Q: What is the target?

A: A Ner winged helix-turn-helix DNA-binding domain-containing protein from Eubacteriales, possibly just one domain of it. Every structure and outcome here is a computed prediction, not an assay result.

Q: The target sequence is: MGKSDSTGKGMKPEEIRAAMYLNRVKLKDIANDAGVSIGRIHQVIYKIGRNKGYRIRPYIAKAIGKTVEEVWPDETNKESGEACQRACL

The starting antibody Fv, numbered sequentially along each chain, is: VH: QVQLVQSGGGLVQPGGSLRVSCAASGFKLSNLSMDWVRQAPGKGFEWVGRSGGKLDNYTTEYAASVRGRFTISRHTSEDLLYLELNTVKTEDTAVYFCARLFEYDDDDDGVGYIIEIWGQGTMVTVSS VL: DIQMTQSPSSVSASVGDRVIITCRASQGINSFLAWYQQKPGRAPRLLIYDADLLDSGVPSRFSGRGSGTEFTLTINSLQPEDFATYYCQQGKGKALTFGGGTKVEIK

Structure prediction before any mutation:
């Protein structure tokens, strides 16, 4: 079984749900742990709407035994982190 | 199947007190943020307050119009949310709704809320 | 608090009509806006959240648009079950605030 490396590609929603199945974790378990609705967890996993759920992502990643960076490589930080206009100077 | 079931309410004299209850059915209150919102007869909605969950560091917030007179509390193991109305005024006459919030965050401004599920409403009438 | 101004306060319409309802926020609220439908004697029902996303089970004849301070709810081809009062609600501020409502009545 070839295990894919996690070289910054992250995980697709289907892969997150599969990992949840393998870890025997349901949306409701993550929602309760994070203090948010089930719908909120679903929206963060499936990238619904404009809200990225940065406070929620750690709970999802923990539930499937991954780091946040393994699941959601920070595309915004990689491109705009060094272009920040405030304290970076 | 997921719903909020309310009880309590009724008639109360100005200056009196009463309690409205809200039971979560099909889910756990746990660490969720919950609101109370009211609707005066024939009018729109007014936010009453919030029982903050985990993302709100369990703080309770009140609208200025009710602060000091109303108390929001919860019995977490029983999945109950309460609103105690004290020192009521005729202006407090309304249908009171409990609300389960849908949370979202914005990189710039923190957490915002939309009401995902409403309870059925409980009429409180303050008679003069 | 963020004030929400909703217009019109009422509209008379026939089945099949297009109905457009507008909300304006007193300051920018990004897309933190929801639309609710309320029938007499009932709790409101969530229709639209995040300005333009339909809640589960909401018919596609409903649509939302807007960001910042100006938002619209559109009902394409009004149906008999759509006669109700509609409210917008902002969720960016600490206190939730609501538009004054729009009663959609049968003509």

Where is the site?

A: It spans target helix residues including N32, D33, R40, Q43 and Y59, and the loops G35 to S37 and G49 to R55. Each mutant is compared with the template, the best design so far.

Q: What does heavy-chain S30->M + F102->I + D105->N do?

A: S30 is in CDR-H1 and the others in CDR-H3, with unknown contacts because the start has no reliable pose. The mutant ranks worse. Its pose is also uncertain, so contacts cannot explain why.

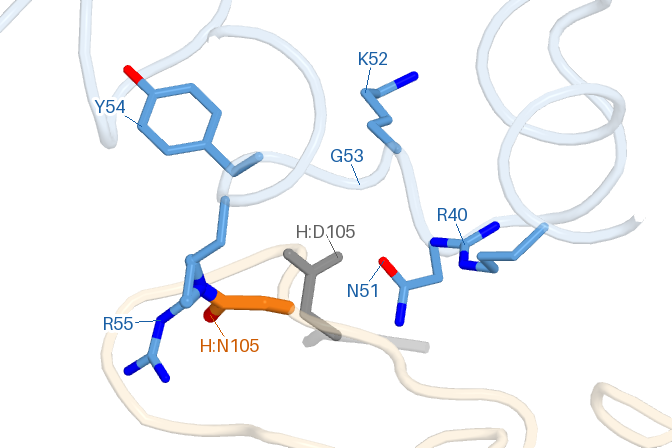
Heavy-chain D105->N near target R40 and N51 to R55, with the old side chain gray, the new one orange and the target blue. In every panel, a dashed line is a polar contact in that particular model; only those that persist from model to model count as bonds in the text.

Q: And heavy-chain Y104->L + D109->P?

A: Neither CDR-H3 residue has a known contact. This mutant ranks better and becomes the template. A credible pose appears, with L104 making a backbone hydrogen bond to target R40 and P109 grazing target R55. Proline may stiffen the loop, but neither edit is isolated.

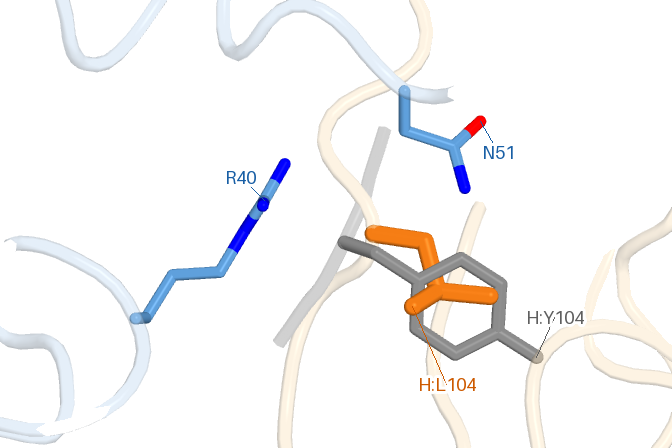
Heavy-chain Y104->L beside target R40 and N51.

Q: What about heavy-chain L32->I + L55->G + D105->Y?

A: L32 rests on target G35 and V36. L55, in CDR-H2, lies against target R55 with a backbone hydrogen bond, and D105 brushes that arginine. The mutant ranks far worse, without a dependable pose. Glycine may give up useful packing.

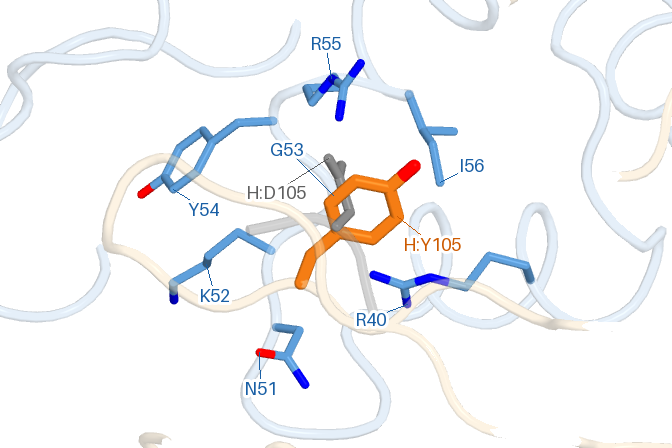
Heavy-chain D105->Y, laid onto the template's pose, near target R40 and N51 to I56.

Q: Heavy-chain L55->P + D106->N + D107->F?

A: L55 holds target R55, D106 grazes it, and D107 has no lasting contact. This comes out far behind in the prediction, its placement uncertain. Proline may distort CDR-H2, and two negative charges are lost against a basic site.

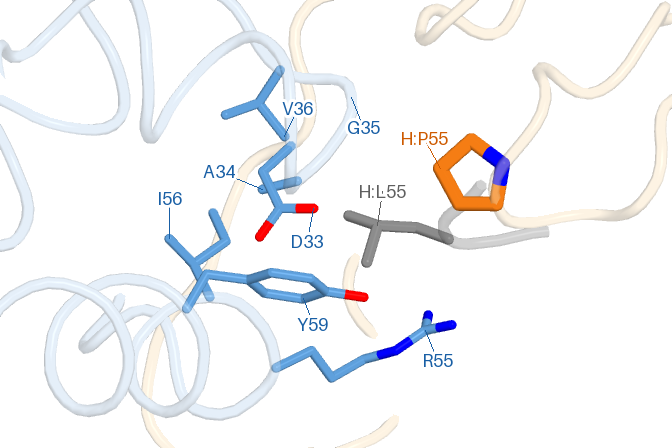
Heavy-chain L55->P, laid onto the template's pose, near target D33 to V36, R55 and Y59.

Q: How does heavy-chain D105->W + E116->A + light-chain S31->W fare?

A: D105 skims target R55 and E116, in CDR-H3, skims target S37. S31, in CDR-L1, touches and hydrogen-bonds to target R50. The mutant ranks worse, with no clear pose. Two tryptophans may crowd the interface.

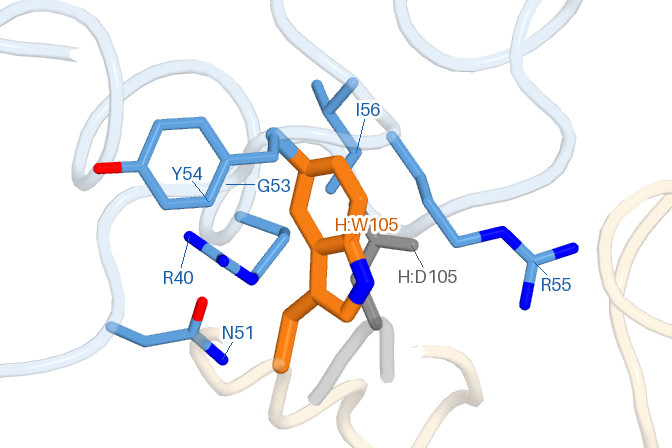
Heavy-chain D105->W near target R40, N51 and R55.

Q: And heavy-chain L55->M + F102->D?

A: L55 sits on target R55, and F102 on target S37, R40 and Q43. The pair comes out behind in the prediction. Two packing residues change together and the pose is unresolved, so the cause is unclear.

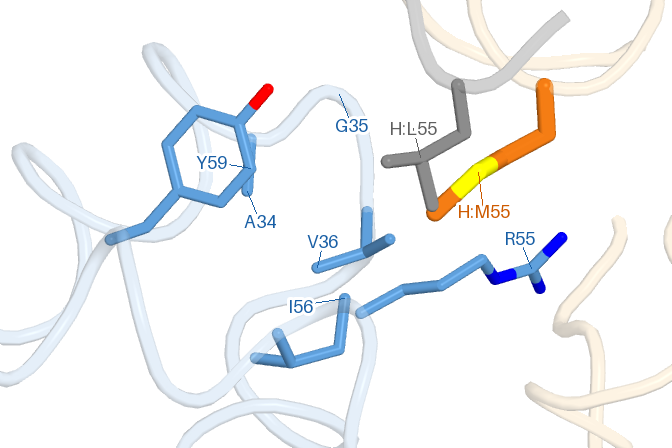
Heavy-chain L55->M near target V36, R55 and Y59.

Q: What of heavy-chain E103->W + L104->H?

A: Both CDR-H3 residues make backbone hydrogen bonds to target R40. The mutant ranks far worse and has no trustworthy pose. Adjacent rings may be hard to fit here.

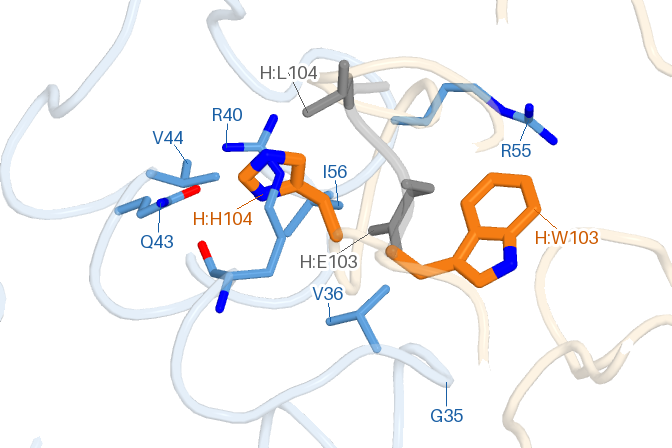
Heavy-chain E103->W + L104->H, laid onto the template's pose, near target V36, R40 and Q43.

Q: Heavy-chain D105->E + light-chain S31->M + D50->P?

A: D105 brushes target R55 and S31 bonds to target R50. D50, in CDR-L2, forms a salt bridge and backbone hydrogen bond with R50, and also bonds to target N51. The result ranks far worse, with no settled pose. Removing two polar partners of R50 is a plausible cause.

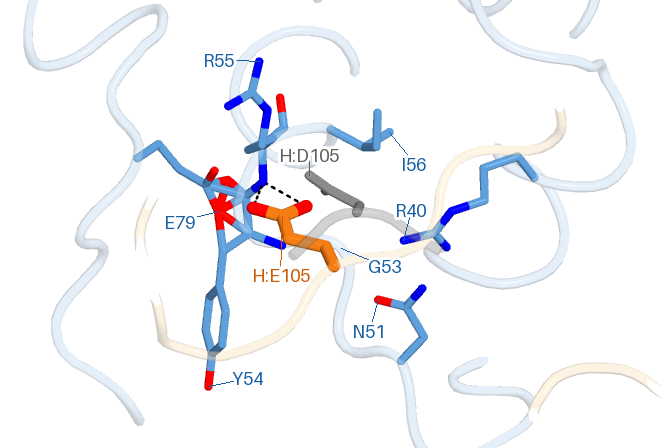
Heavy-chain D105->E near target R40, N51 and R55.

Q: What happens with heavy-chain F102->Q + E103->W + light-chain S31->I?

A: F102 covers target S37, R40 and Q43, E103 bonds to target R40, and S31 to target R50. It ranks worse, and the pose is doubtful. Isoleucine lacks serine's hydroxyl, which may contribute.

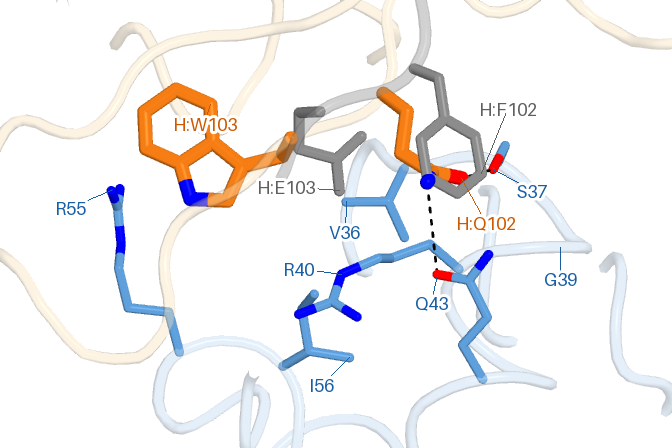
Heavy-chain F102->Q + E103->W near target V36, S37, R40 and Q43.

Q: And heavy-chain L32->A + L55->M + F102->D?

A: L32 meets target G35 and V36, L55 target R55, and F102 the patch around target R40. This falls far behind in the prediction, again without a reliable pose. It trails the same mutant lacking L32->A, suggesting alanine is too small there.

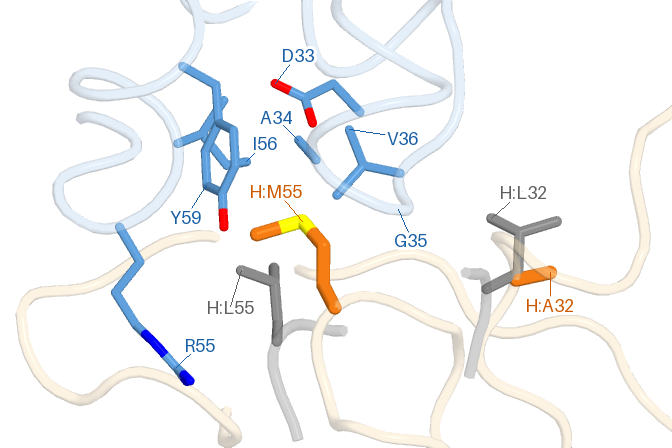
Heavy-chain L55->M + L32->A, laid onto the template's pose, near target G35, V36, R55 and Y59.

Q: How about heavy-chain F102->L + light-chain D52->S + K92->G?

A: F102 lies on target S37, R40 and Q43. D52, in CDR-L2, forms a salt bridge with target R50, while K92, in CDR-L3, has no regular partner. The mutant ranks worse. L102 only grazes its patch, light-chain S52 and D50 make no salt bridge to R50, and backbone bonds to R40 and R50 disappear. The lost charge pairing probably matters.

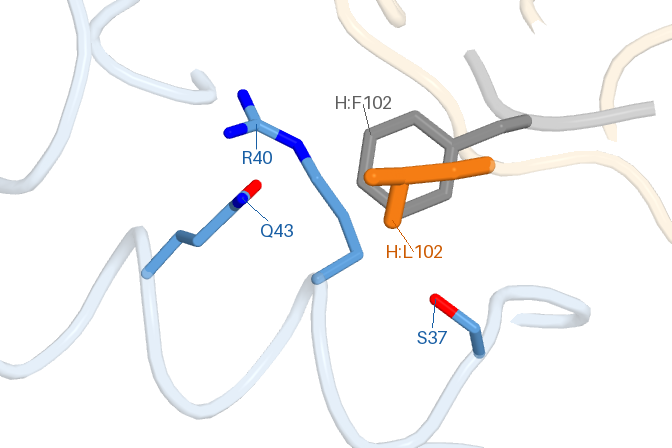
Heavy-chain F102->L beside target S37, R40 and Q43.

Q: Heavy-chain L32->F + F102->D + E103->V?

A: L32 touches target G35 and V36, F102 target S37, R40 and Q43, and E103 bonds through the backbone to R40. This ranks far better and is the new template. F32 keeps leucine's partners, V103 joins it on V36, and D102 hydrogen-bonds to the side chain and backbone of S37, beside R40. Heavy-chain L104 loses its R40 bond, but D105 gains bonds to target N51 and K52, and V111 settles on target R55.

Nonpolar groups likely suit V36, and an acid the serine and arginine. Both earlier mutants with D102 lose, but they also carry L55->M, so its value may depend on its company.

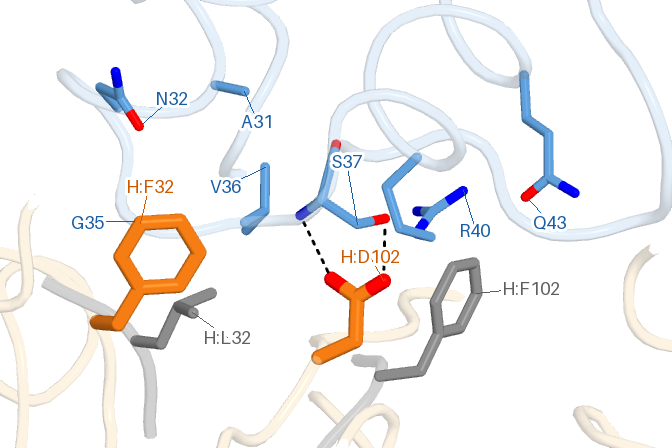
Heavy-chain F102->D + L32->F near target G35, V36, S37 and R40.

Q: What does heavy-chain D105->Q + V111->W do?

A: D105 now hydrogen-bonds to target N51, K52, Y54 and R55 and touches G53. V111, also in CDR-H3, leans on R55. The mutant comes out behind in the prediction. W111 still meets R55, but Q105 keeps only G53. Heavy-chain L55 loses its packing, and light-chain D50 its salt bridge. Aspartate's short, charged side chain probably fits this loop's backbone better.

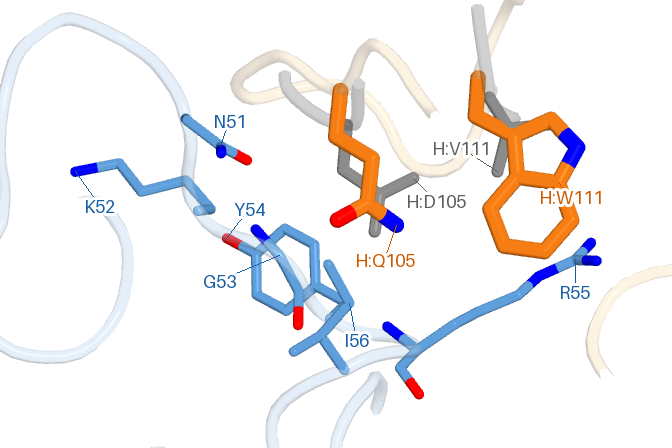
Heavy-chain D105->Q + V111->W beside target N51 to I56.

Q: And heavy-chain L104->T + E116->M?

A: L104 rests on target N51, and E116 grazes target S37. It ranks worse. T104 only brushes target R40 and N51, and M116 has no lasting contact. Light-chain D50 swaps its salt bridge from target R50 to R40. Heavy-chain D105 gains a bond to target G53, but K54 nears the like-charged target K62. Looser packing and repulsion may both count.

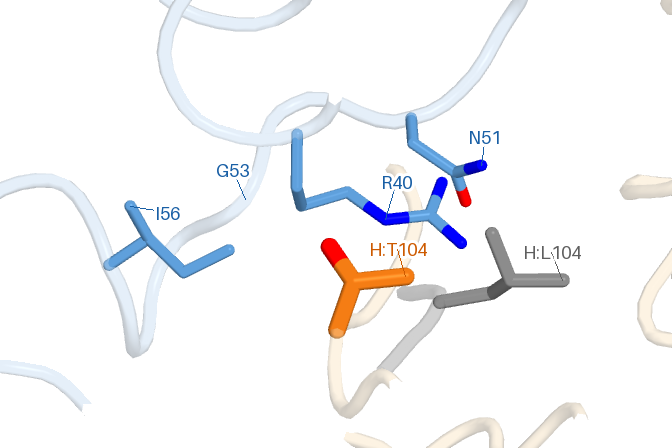
Heavy-chain L104->T near target R40 and N51.

Q: Heavy-chain F27->Y + D102->F + light-chain D50->A?

A: F27, in CDR-H1, skims target N32. D102 bonds to target S37, and D50 pairs with target R50. The mutant ranks far worse, with no convincing pose, plausibly because two acidic anchors go at once.

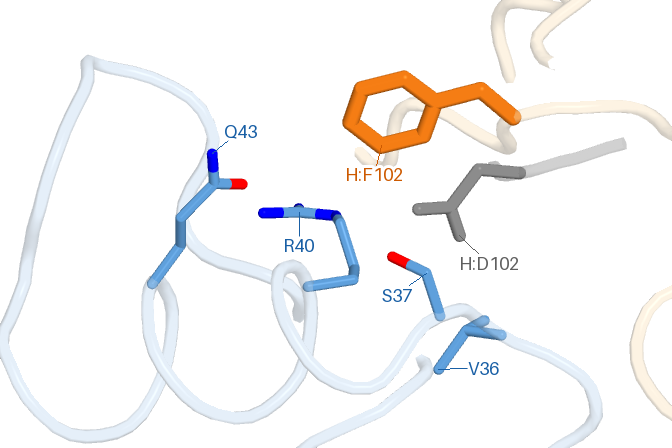
Heavy-chain D102->F near target S37, R40 and Q43.

Q: What about heavy-chain E116->D + light-chain N30->D + L53->F?

A: E116 brushes target S37, while N30 in CDR-L1 and L53 in CDR-L2 have no consistent contacts. This comes out ahead in the prediction and becomes the template. F53 lies against target G49 and R50, whereas D116 and D30 add no contacts. Heavy-chain K28 and N31 gain contacts with target N32 and D33, and L104 leaves N51. A ring against arginine is a likely help, though the edit is not isolated.

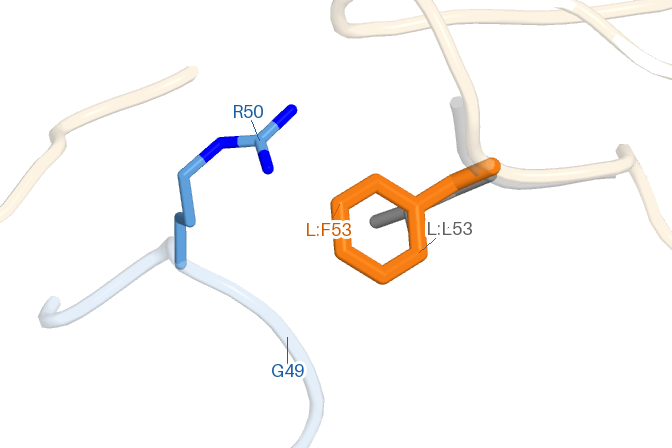
Light-chain L53->F beside target G49 and R50.

Q: And heavy-chain F32->L + L104->G?

A: F32 covers target G35 and V36, and L104 rests on target R40. The mutant ranks far worse, and its pose is unreliable. Both side chains shrink, and glycine may also loosen CDR-H3.

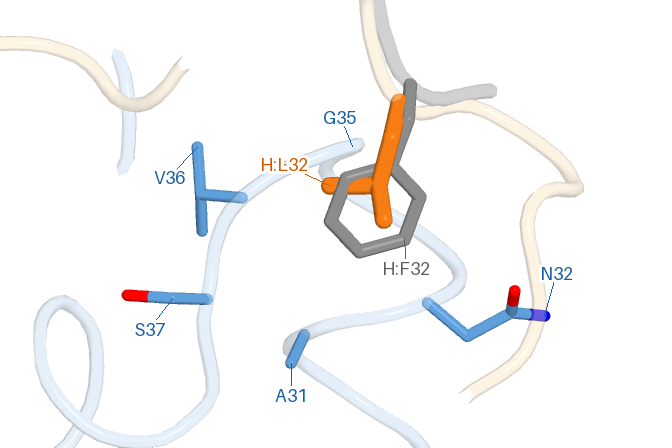
Heavy-chain F32->L near target G35, V36 and S37.

Q: Which design is best overall?

A: The one carrying heavy-chain L32->F + F102->D + E103->V + Y104->L + D109->P + E116->D and light-chain N30->D + L53->F. It ranks far better than the start, with a confidently predicted interface.

Its sequence is: VH: QVQLVQSGGGLVQPGGSLRVSCAASGFKLSNFSMDWVRQAPGKGFEWVGRSGGKLDNYTTEYAASVRGRFTISRHTSEDLLYLELNTVKTEDTAVYFCARLDVLDDDDPGVGYIIDIWGQGTMVTVSS VL: DIQMTQSPSSVSASVGDRVIITCRASQGIDSFLAWYQQKPGRAPRLLIYDADFLDSGVPSRFSGRGSGTEFTLTINSLQPEDFATYYCQQGKGKALTFGGGTKVEIK

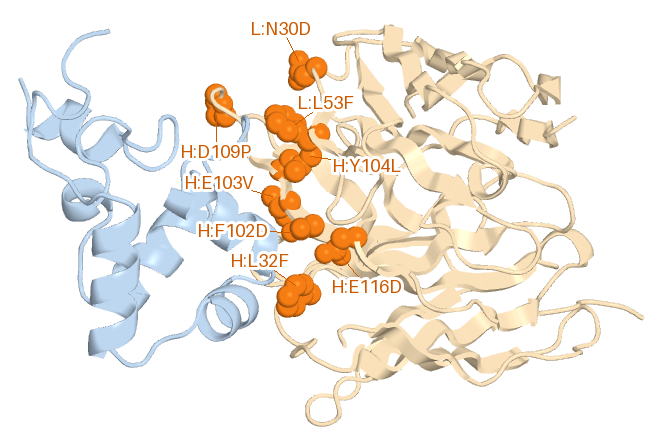
The final complex, target pale blue and binder pale orange, with side chains that differ from the start as orange spheres.

Q: What does this target want from a binder?

A: The predictions favor acids at its basic and hydrogen-bonding spots: heavy-chain D102 at target S37 and R40, heavy-chain D105 along the target N51 to R55 loop, and light-chain D50 and D52 at target R50.

They also favor nonpolar packing: heavy-chain F32 and V103 on target V36, L104 on R40, L55 and V111 on R55, and light-chain F53 on G49 and R50. At the edges, heavy-chain K28 and N31 meet target N32 and D33, heavy-chain K54 pairs with D33, and light-chain Y49 bonds to target Q43.

They disfavor removing those acids, shrinking heavy-chain 32 or 104, and replacing heavy-chain L55, D105 or light-chain S31. Since the edits come in groups, these single-position preferences remain inferences.